The binder covered a patch of its target, a DUF1273 family protein from Actinomycetota, where a helix ends, turns through a short loop and continues as a strand. Charged side chains surrounded exposed backbone there.

Target sequence: MTIVGFTGHQSLSAPTVGLVVSALRAELAEVGEPLVGICSLAVGADQLFAREVLRCRGSLRVVVPSAGYRTTFADDDRPEYDRLLARAQQHRVLAYPTPSEEAYLAAGHAIVDSSDVLLAVWDGAPAAGLGGTGDIVAYARARGIETRVVWPVGAGRV

Starting binder, an 87-residue minibinder: NESPFDLRLRLSGFGPEERRKFAARRLARHYMRRLAEANGGPEAILSGSREQERAFQAAIKALADRLLERFPEPEDLARAVARVEAQ

In silico complex, binder last:
């Protein structure tokens, strides 16, 4: 059993989505079965990862950063979040009363600390705030956790 | 750093596979820190190739496997990991 932790950008351009899905699919195939994926289901790359884990019959685990995390999603984004969360094998809500950068960082740390390998959809840029993709990659790398960065040729953010 | 006694308590609750993964994680953290120190910080290591990453992880897995084979009991494994971390 291999536990794949995930972090990735929320803002991906429409052409980037297809490139990322193809790259994630290749990475998950290389990991093999039995597969566990763990993420926070953020809009963007997290949800692409979650769907790909489920597509290859892996088990999805979710770390919810805080109480009220769902309220940070735009109304149109909530149905897909709810659908993916309902398909998760399990989820854990961290003991933060409200959404915050500290909660997001803690969720990223929890994901890495539970993982055999970190998979990151990341353009290489520093995080704008705490708990962004760059922070989580740096955390994993400083601890020697195997980290695979995915940013296909032609990828871009909005 | 966690004491050998605290490590024994945690490891005694794990099966062999979890003990190997726990040991490997501690070893990887230790050696990555040493590599970063030797190369002027973690940024110098983070730009390494996919091949270098795989070689590092393979070496860590091999060391963890040897430690678990040599020190199958939790107390002995915890002590062995602690000795490596003290270097």
């Amino acid at each position: 059993m291999t536990i794949v932790g995930f972090t990735g950008h929320q803002s991906l351009s429409a052409p980037t989505v297809g490139l990322v899905v193809s790259a994630l699919r290749a990475e998950l195939a290389e990991v093999g079965e039995p597969l566990v994926g763990i993420c926070s289901l953020a809009v963007g790359a997290d949800q692409l990862f979650a769907r790909e884990v489920l597509r290859c019959r892996g088990s999805l685990r979710v770390v919810v950063p805080s109480a009220g995390y769902r309220t940070t999603f735009a109304d149109d984004d909530r149905p897909e979040y709810d659908r993916l969360l309902a398909r998760a094998q399990q989820h854990r809500v961290l003991a933060y009363p409200t959404p915050s950068e500290e909660a997001y960082l803690a969720a990223g740390h929890a994901i890495v600390d539970s993982s055999d390998v970190l998979l990151a959809v990341w353009d290489g840029a520093p995080a704008a705030g705490l708990g962004g993709t760059g922070d989580i990659v740096a955390y994993a790398r400083a601890r020697g956790i195997e980290t695979r960065v995915v940013w296909p040729v032609g990828a871009g953010r909005v | 750093n966690e004491s050998p006694f605290d490590l024994r308590l945690r490891l005694s609750g794990f099966g062999p596979e979890e003990r190997r993964k726990f040991a490997a994680r501690r070893l990887a953290r230790h050696y990555m820190r040493r590599l970063a120190e030797a190369n002027g910080g973690p940024e110098a290591i983070l730009s390494g190739s996919r091949e270098q990453e795989r070689a590092f992880q393979a070496a860590i897995k091999a060391l963890a496997d040897r430690l678990l084979e040599r020190f199958p009991e939790p107390e002995d494994l915890a002590r062995a990991v602690a000795r490596v971390e003290a270097q």

The binder's second helix lay against target D116 and the stretch from A142 to I145, while its third helix reached target E27, E30, E146 and R148. All structures and binding outcomes described here were computed, and none was measured. Each round made several swaps in the binder and compared the result with the parent, the best design up to that point.

## Round 1

R50I, E53D and F56L together came out behind the starting design in the prediction. Binder R50 had formed salt bridges with target E27 and E30, which isoleucine cannot do, and binder E53 had rested against target E146. The variant could not be placed reliably, so the lost charge pairing was only a plausible cause.

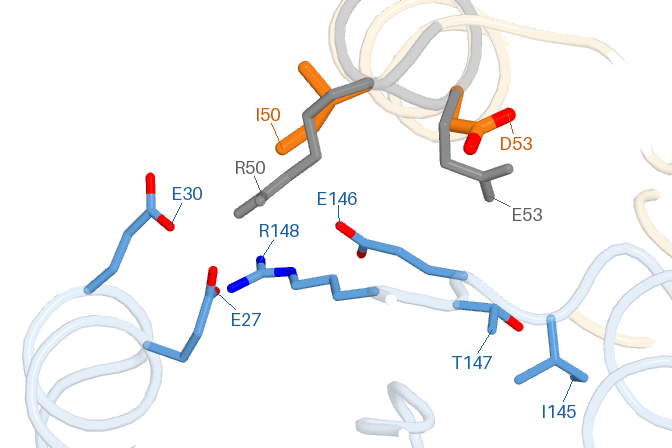
R50I and E53D on the parent's pose near target E27, E30 and E146, with old side chains gray, new ones orange and target residues blue. Only one of the repeated predictions is pictured each time, with dashes for its possible hydrogen bonds; the text counts only contacts that most of the models share.

## Round 2

A28S, R29Y and R50L ranked lower. Again a hydrocarbon replaced the arginine that had paired with target E27 and E30, while the other swaps altered residues lying against target R143 and G144. No dependable pose emerged to separate these effects.

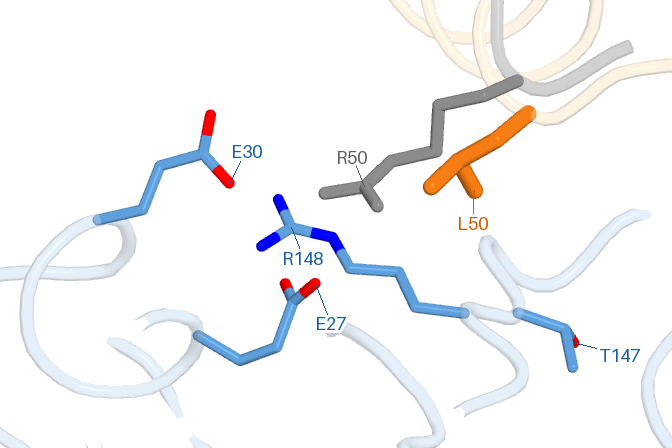
R50L overlaid on the parent's pose beside target E27, E30 and R148.

## Round 3

With A28M and L46I, the design fell behind in the prediction. Binder A28 had sat against target G144, where methionine may have lacked room. Binder L46 had leaned on target R141 and hydrogen-bonded to it through the backbone, an arrangement that isoleucine's different branching could disturb. The new geometry remained uncertain.

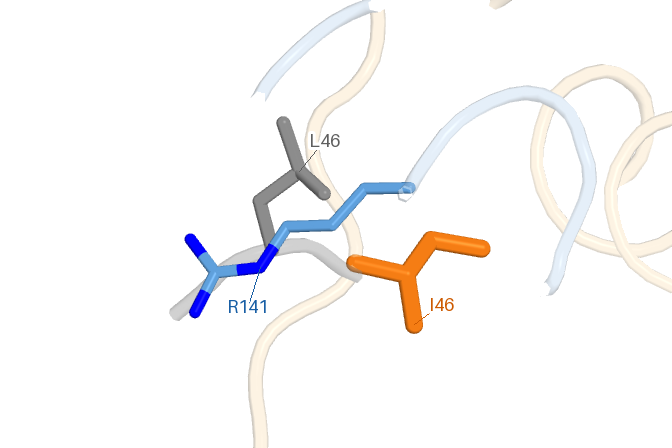
L46I laid onto the parent's pose next to target R141.

## Round 4

Three aromatic swaps, R25Y, R29W and L46W, ranked below the parent. Binder R25 had donated hydrogen bonds to the backbone of target D113 and S115, a pattern tyrosine could hardly copy. The tryptophans may also have crowded target R141 and R143, though there was no trustworthy pose to check.

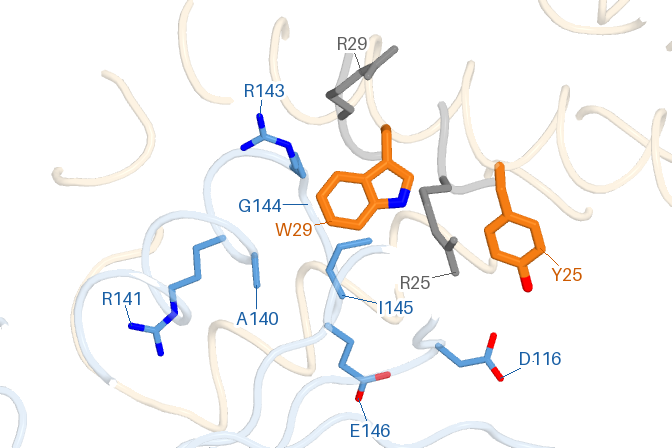
R25Y and R29W on the parent's pose, near target D116, R143 and I145.

## Round 5

The prediction put E53A with R54K behind. Alanine removed most of the side chain that had touched target E146. Lysine kept the charge that had paired with target E30, but offers fewer hydrogen-bonding directions than arginine. With the binder's placement unresolved, either swap could have been responsible.

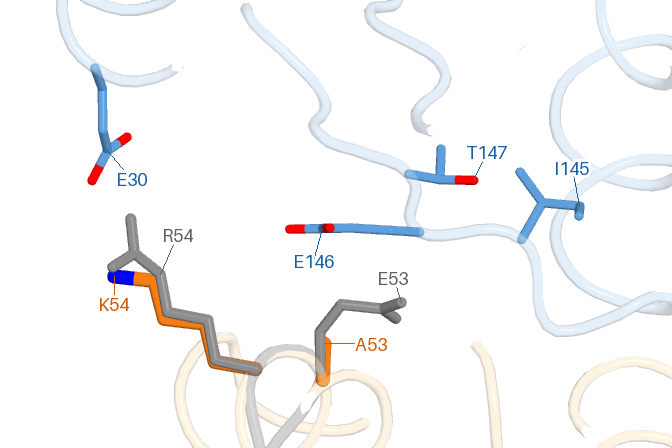
E53A and R54K superimposed on the parent's pose by target E30 and E146.

## Round 6

A28G and Q57W ranked higher, and both were carried forward. Binder Q57 had touched target E146 and hydrogen-bonded to the backbone of target G144. The tryptophan spread across target G144, I145 and E146 and made hydrogen bonds with target T147, including its backbone. An indole plausibly suited this site by offering a broad face together with a hydrogen-bond donor.

The pose also shifted. Binder G28 only grazed target G144, binder E53 gained a salt bridge to target R141, and binder M32 moved onto that same arginine. Binder R29 lost its backbone hydrogen bond with target R143. Glycine may have made room for the shift, so the credit belonged to the pair.

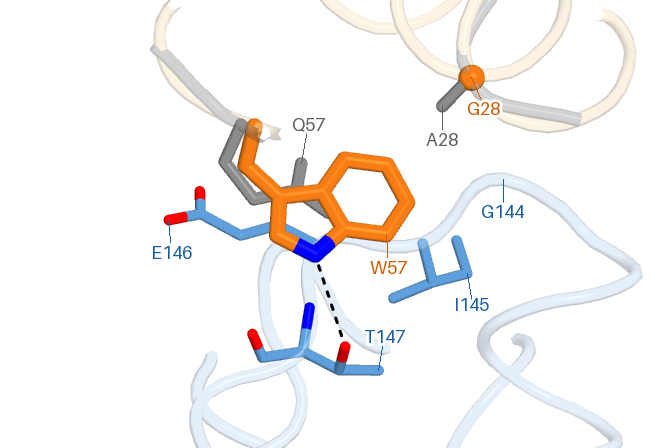
Q57W and A28G beside target G144 to T147, with the old binder laid onto the new pose.

## Round 7

N1S, M32F and G48W finished about level with the parent and were not kept. Binder F32 covered target A142 as well as R141, binder W48 just brushed target R141, and position 1 made no lasting contact. The added contact brought no clear predicted benefit.

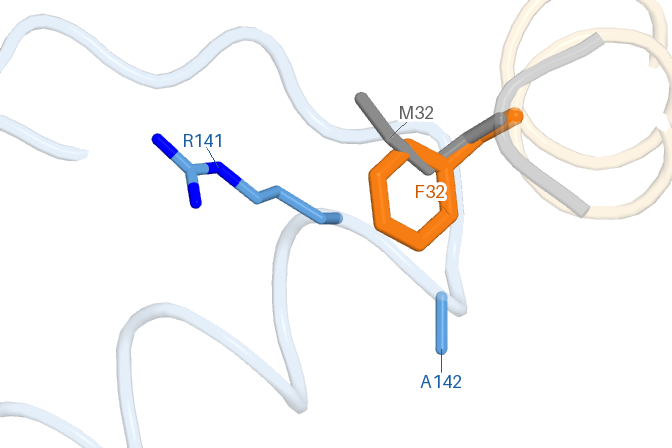
M32F beside target R141 and A142.

## Round 8

E43Q, E53G and K61R came out behind in the prediction. Glycine gave up binder E53's salt bridge to target R141 and its hydrogen bond to target T147, and it also tends to loosen helices. This seemed the likeliest cost, since binder E43 had made only glancing contact and binder R61 preserved the salt bridge to target E146.

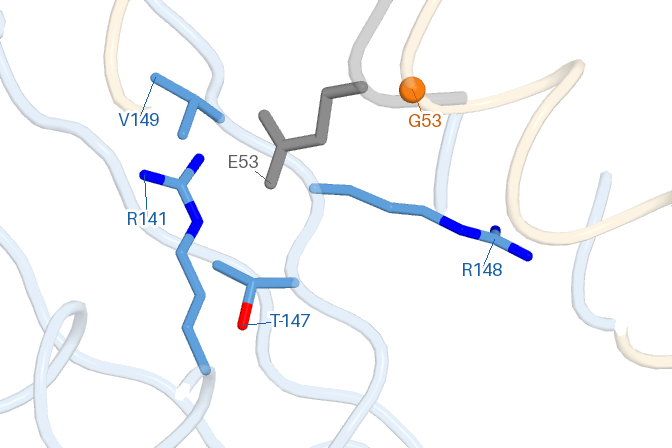
E53G with target R141 and T147 to V149.

## Round 9

The combination of K21F, R29I and E43Y ranked far lower. Phenylalanine could not replace the salt bridge from binder K21 to target D116, and isoleucine shortened the side chain lying on target R143. Three charges disappeared at once, and the model gave no reliable complex to show which mattered.

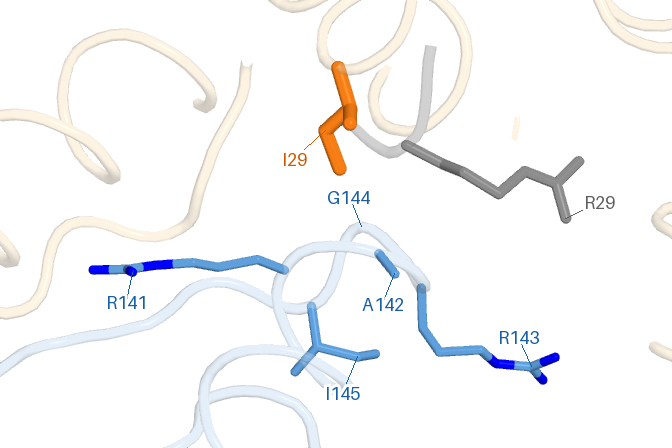
R29I placed on the parent's pose along target R141 to I145.

## Round 10

M32L and W57Q left the design far behind in the prediction. Returning to glutamine removed the ring that had spanned target G144 to E146 and bonded to target T147, and no convincing pose remained. This fitted an important role for binder W57, although leucine might also have fitted target R141 less well than flexible methionine.

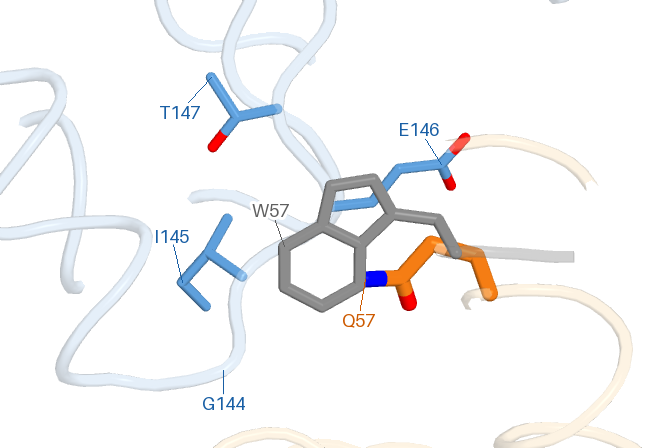
W57Q beside target G144 to T147.

## Round 11

M32F, I45Q and G48W ranked far higher, giving a new parent. Binder F32 lay on target R141 and A142, while binder W48 and W57 both settled against target R141. Aromatic rings can pack well along arginine's flat, charged end and its hydrocarbon stem, which may have helped.

Yet round 7 had included M32F and G48W without a gain. This variant differed from that one only in having Q45 and retaining N1, and neither binder residue touched the target steadily. Their direct contacts therefore did not explain the gap, though glutamine might have changed how the binder's loop sat.

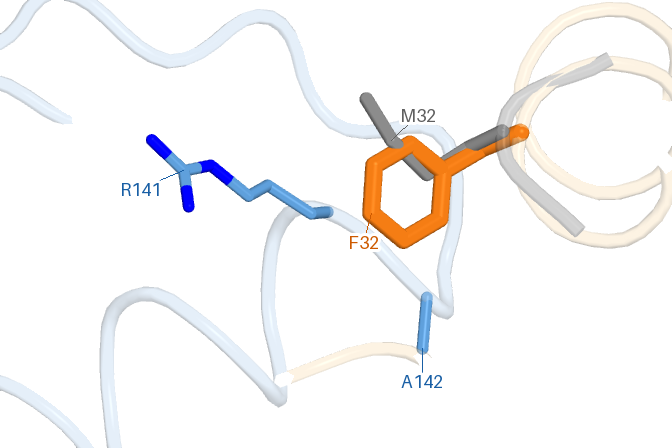
M32F with target R141 and A142.

## Round 12

W48E with W57Q fell far behind in the prediction. The swaps removed two rings from around target R141, along with the indole covering target G144 to E146, and the pose became uncertain. Glutamate could in principle pair with arginine, but here an opposite charge did not appear to compensate.

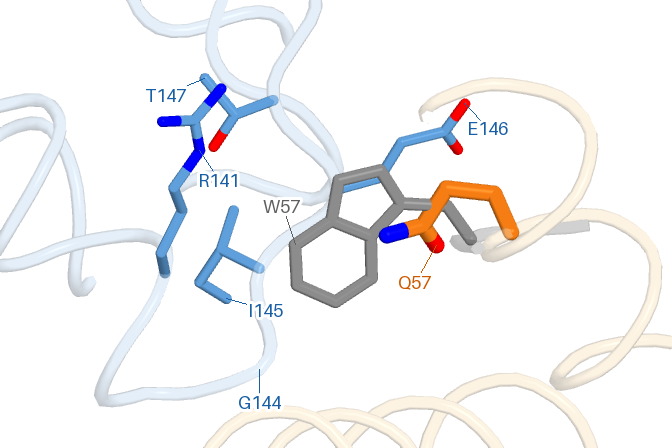
W57Q near target R141 and G144 to T147.

## Round 13

R8A, R25Q and F32Y came out ahead in the prediction, and all three were kept. Binder R25 had reached target D116 and the backbone of target S115. The shorter glutamine instead hydrogen-bonded to the backbone of target R143 and lay against target G144 and I145, suggesting that a neutral amide suited this turn. Binder Y32 kept phenylalanine's contacts, and position 8 stayed off the interface. No single swap could be credited.

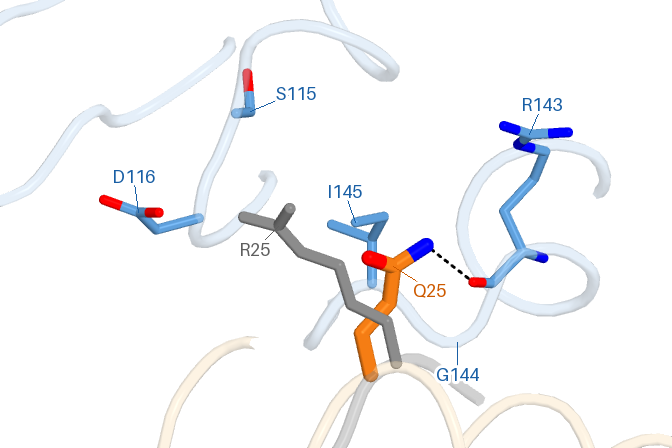
R25Q among target S115, D116 and R143 to I145.

## Round 14

K21N, E53D and R54S ranked far below the parent. The original residues had formed salt bridges with target D116, R141 and E27, respectively. Asparagine and serine carry no charge, and aspartate has less reach than glutamate, so all those pairings may have suffered. The model could not settle on a placement.

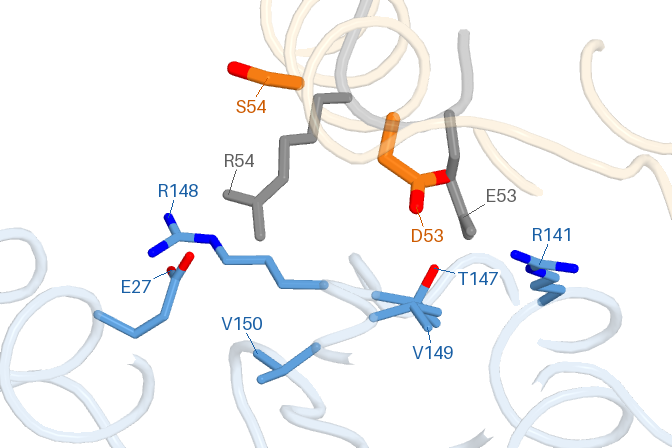
E53D and R54S near target E27, R141 and R148.

## Round 15

The prediction placed Y32L, Q45M and K61E far behind. In the parent, binder Y32 had covered target R141 and A142, binder Q45 had come to rest on target A138, and binder K61 had paired with target E146. Losing the ring and turning an attraction into a likely repulsion were both reasonable explanations, but no firm pose was available to test them.

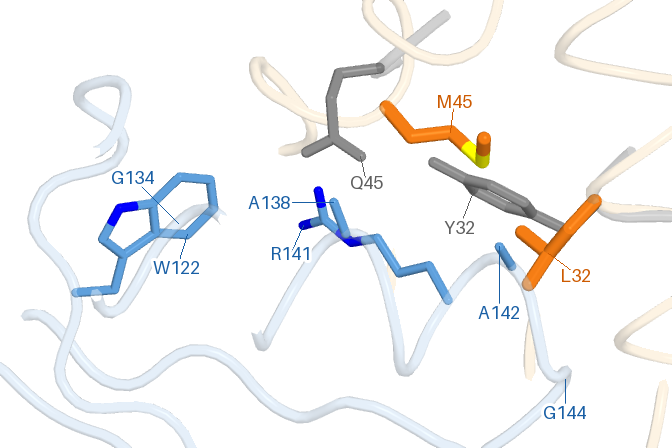
Q45M and Y32L on the parent's pose, near target A138, R141 and A142.

## Round 16

A24E and R29Q ranked far lower. Binder E24, like the alanine before it, scarcely reached target G144. Binder Q29 only skimmed target A142 to G144, whereas arginine had lain against target R143. Elsewhere, hydrogen bonds were gained while packing against target R148 and V149 was lost. These mixed changes did not readily explain so large a drop.

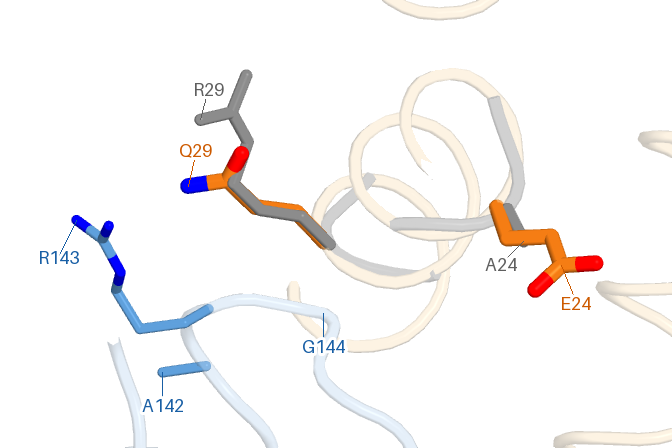
R29Q and A24E beside target A142, R143 and G144.

## Round 17

With Q25T, R29W and Y32W, the design came out far behind in the prediction. Threonine was probably too short to copy glutamine's hydrogen bond to the backbone of target R143, and two tryptophans may have been too bulky against target R141 to R143. Both ideas rested on the parent's structure, since the variant's was unreliable.

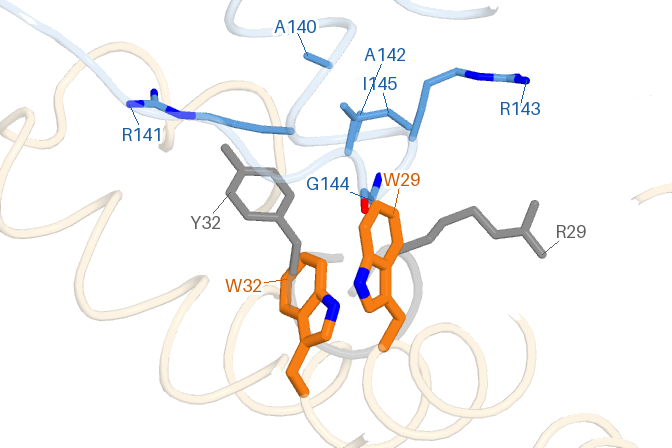
R29W and Y32W overlaid on the parent's pose along target A140 to I145.

## Round 18

E53L and W57K ranked far lower than the parent. Leucine could not maintain the salt bridge to target R141. Lysine might have paired with target E146, but it lacked the broad ring that had covered the target's loop. No credible pose resulted, and the two losses could not be separated.

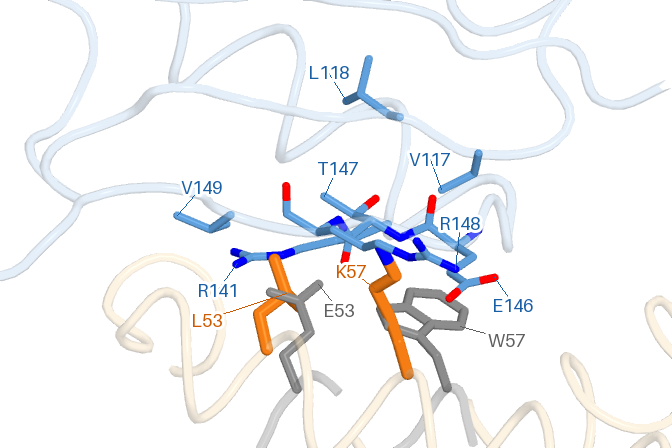
W57K and E53L on the parent's pose near target R141, E146 and T147.

## What the target wanted from a binder

The best design came from round 13. It carried R8A, R25Q, A28G, M32Y, I45Q, G48W and Q57W, ranked far higher than the start, and had a confidently predicted interface.

Final sequence: NESPFDLALRLSGFGPEERRKFAAQRLGRHYYRRLAEANGGPEAQLSWSREQERAFWAAIKALADRLLERFPEPEDLARAVARVEAQ

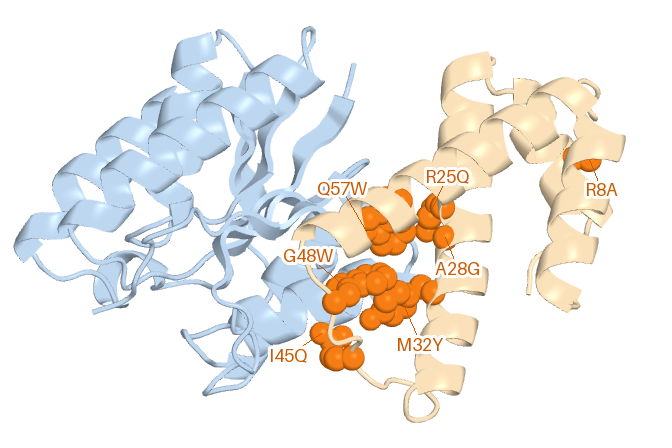
The final complex, with the target pale blue, the binder pale orange and side chains that differ from the start shown as orange spheres.

The predictions favored a binder that enclosed target R141 and covered the neighboring loop. At the center, this meant tryptophan at binder position 57, glutamate at 53 to pair with the arginine, and phenylalanine or tyrosine at 32. Glutamine at 25 met the target's backbone, alongside glycine at 28 and a long arginine at 29. In the binder's loop, tryptophan at 48 accompanied a gain only when glutamine was present at 45.

Around the edge, the predictions favored keeping binder K21, R54 and K61 positive, opposite target D116, E27 and E146, and retaining binder R50, which ended up against target V149 and the backbone of target W151. They disfavored combinations that removed these charges, replaced binder W57, E53 or R29, or put leucine or tryptophan at 32. Because the swaps always came in groups, each single-position preference remained an inference.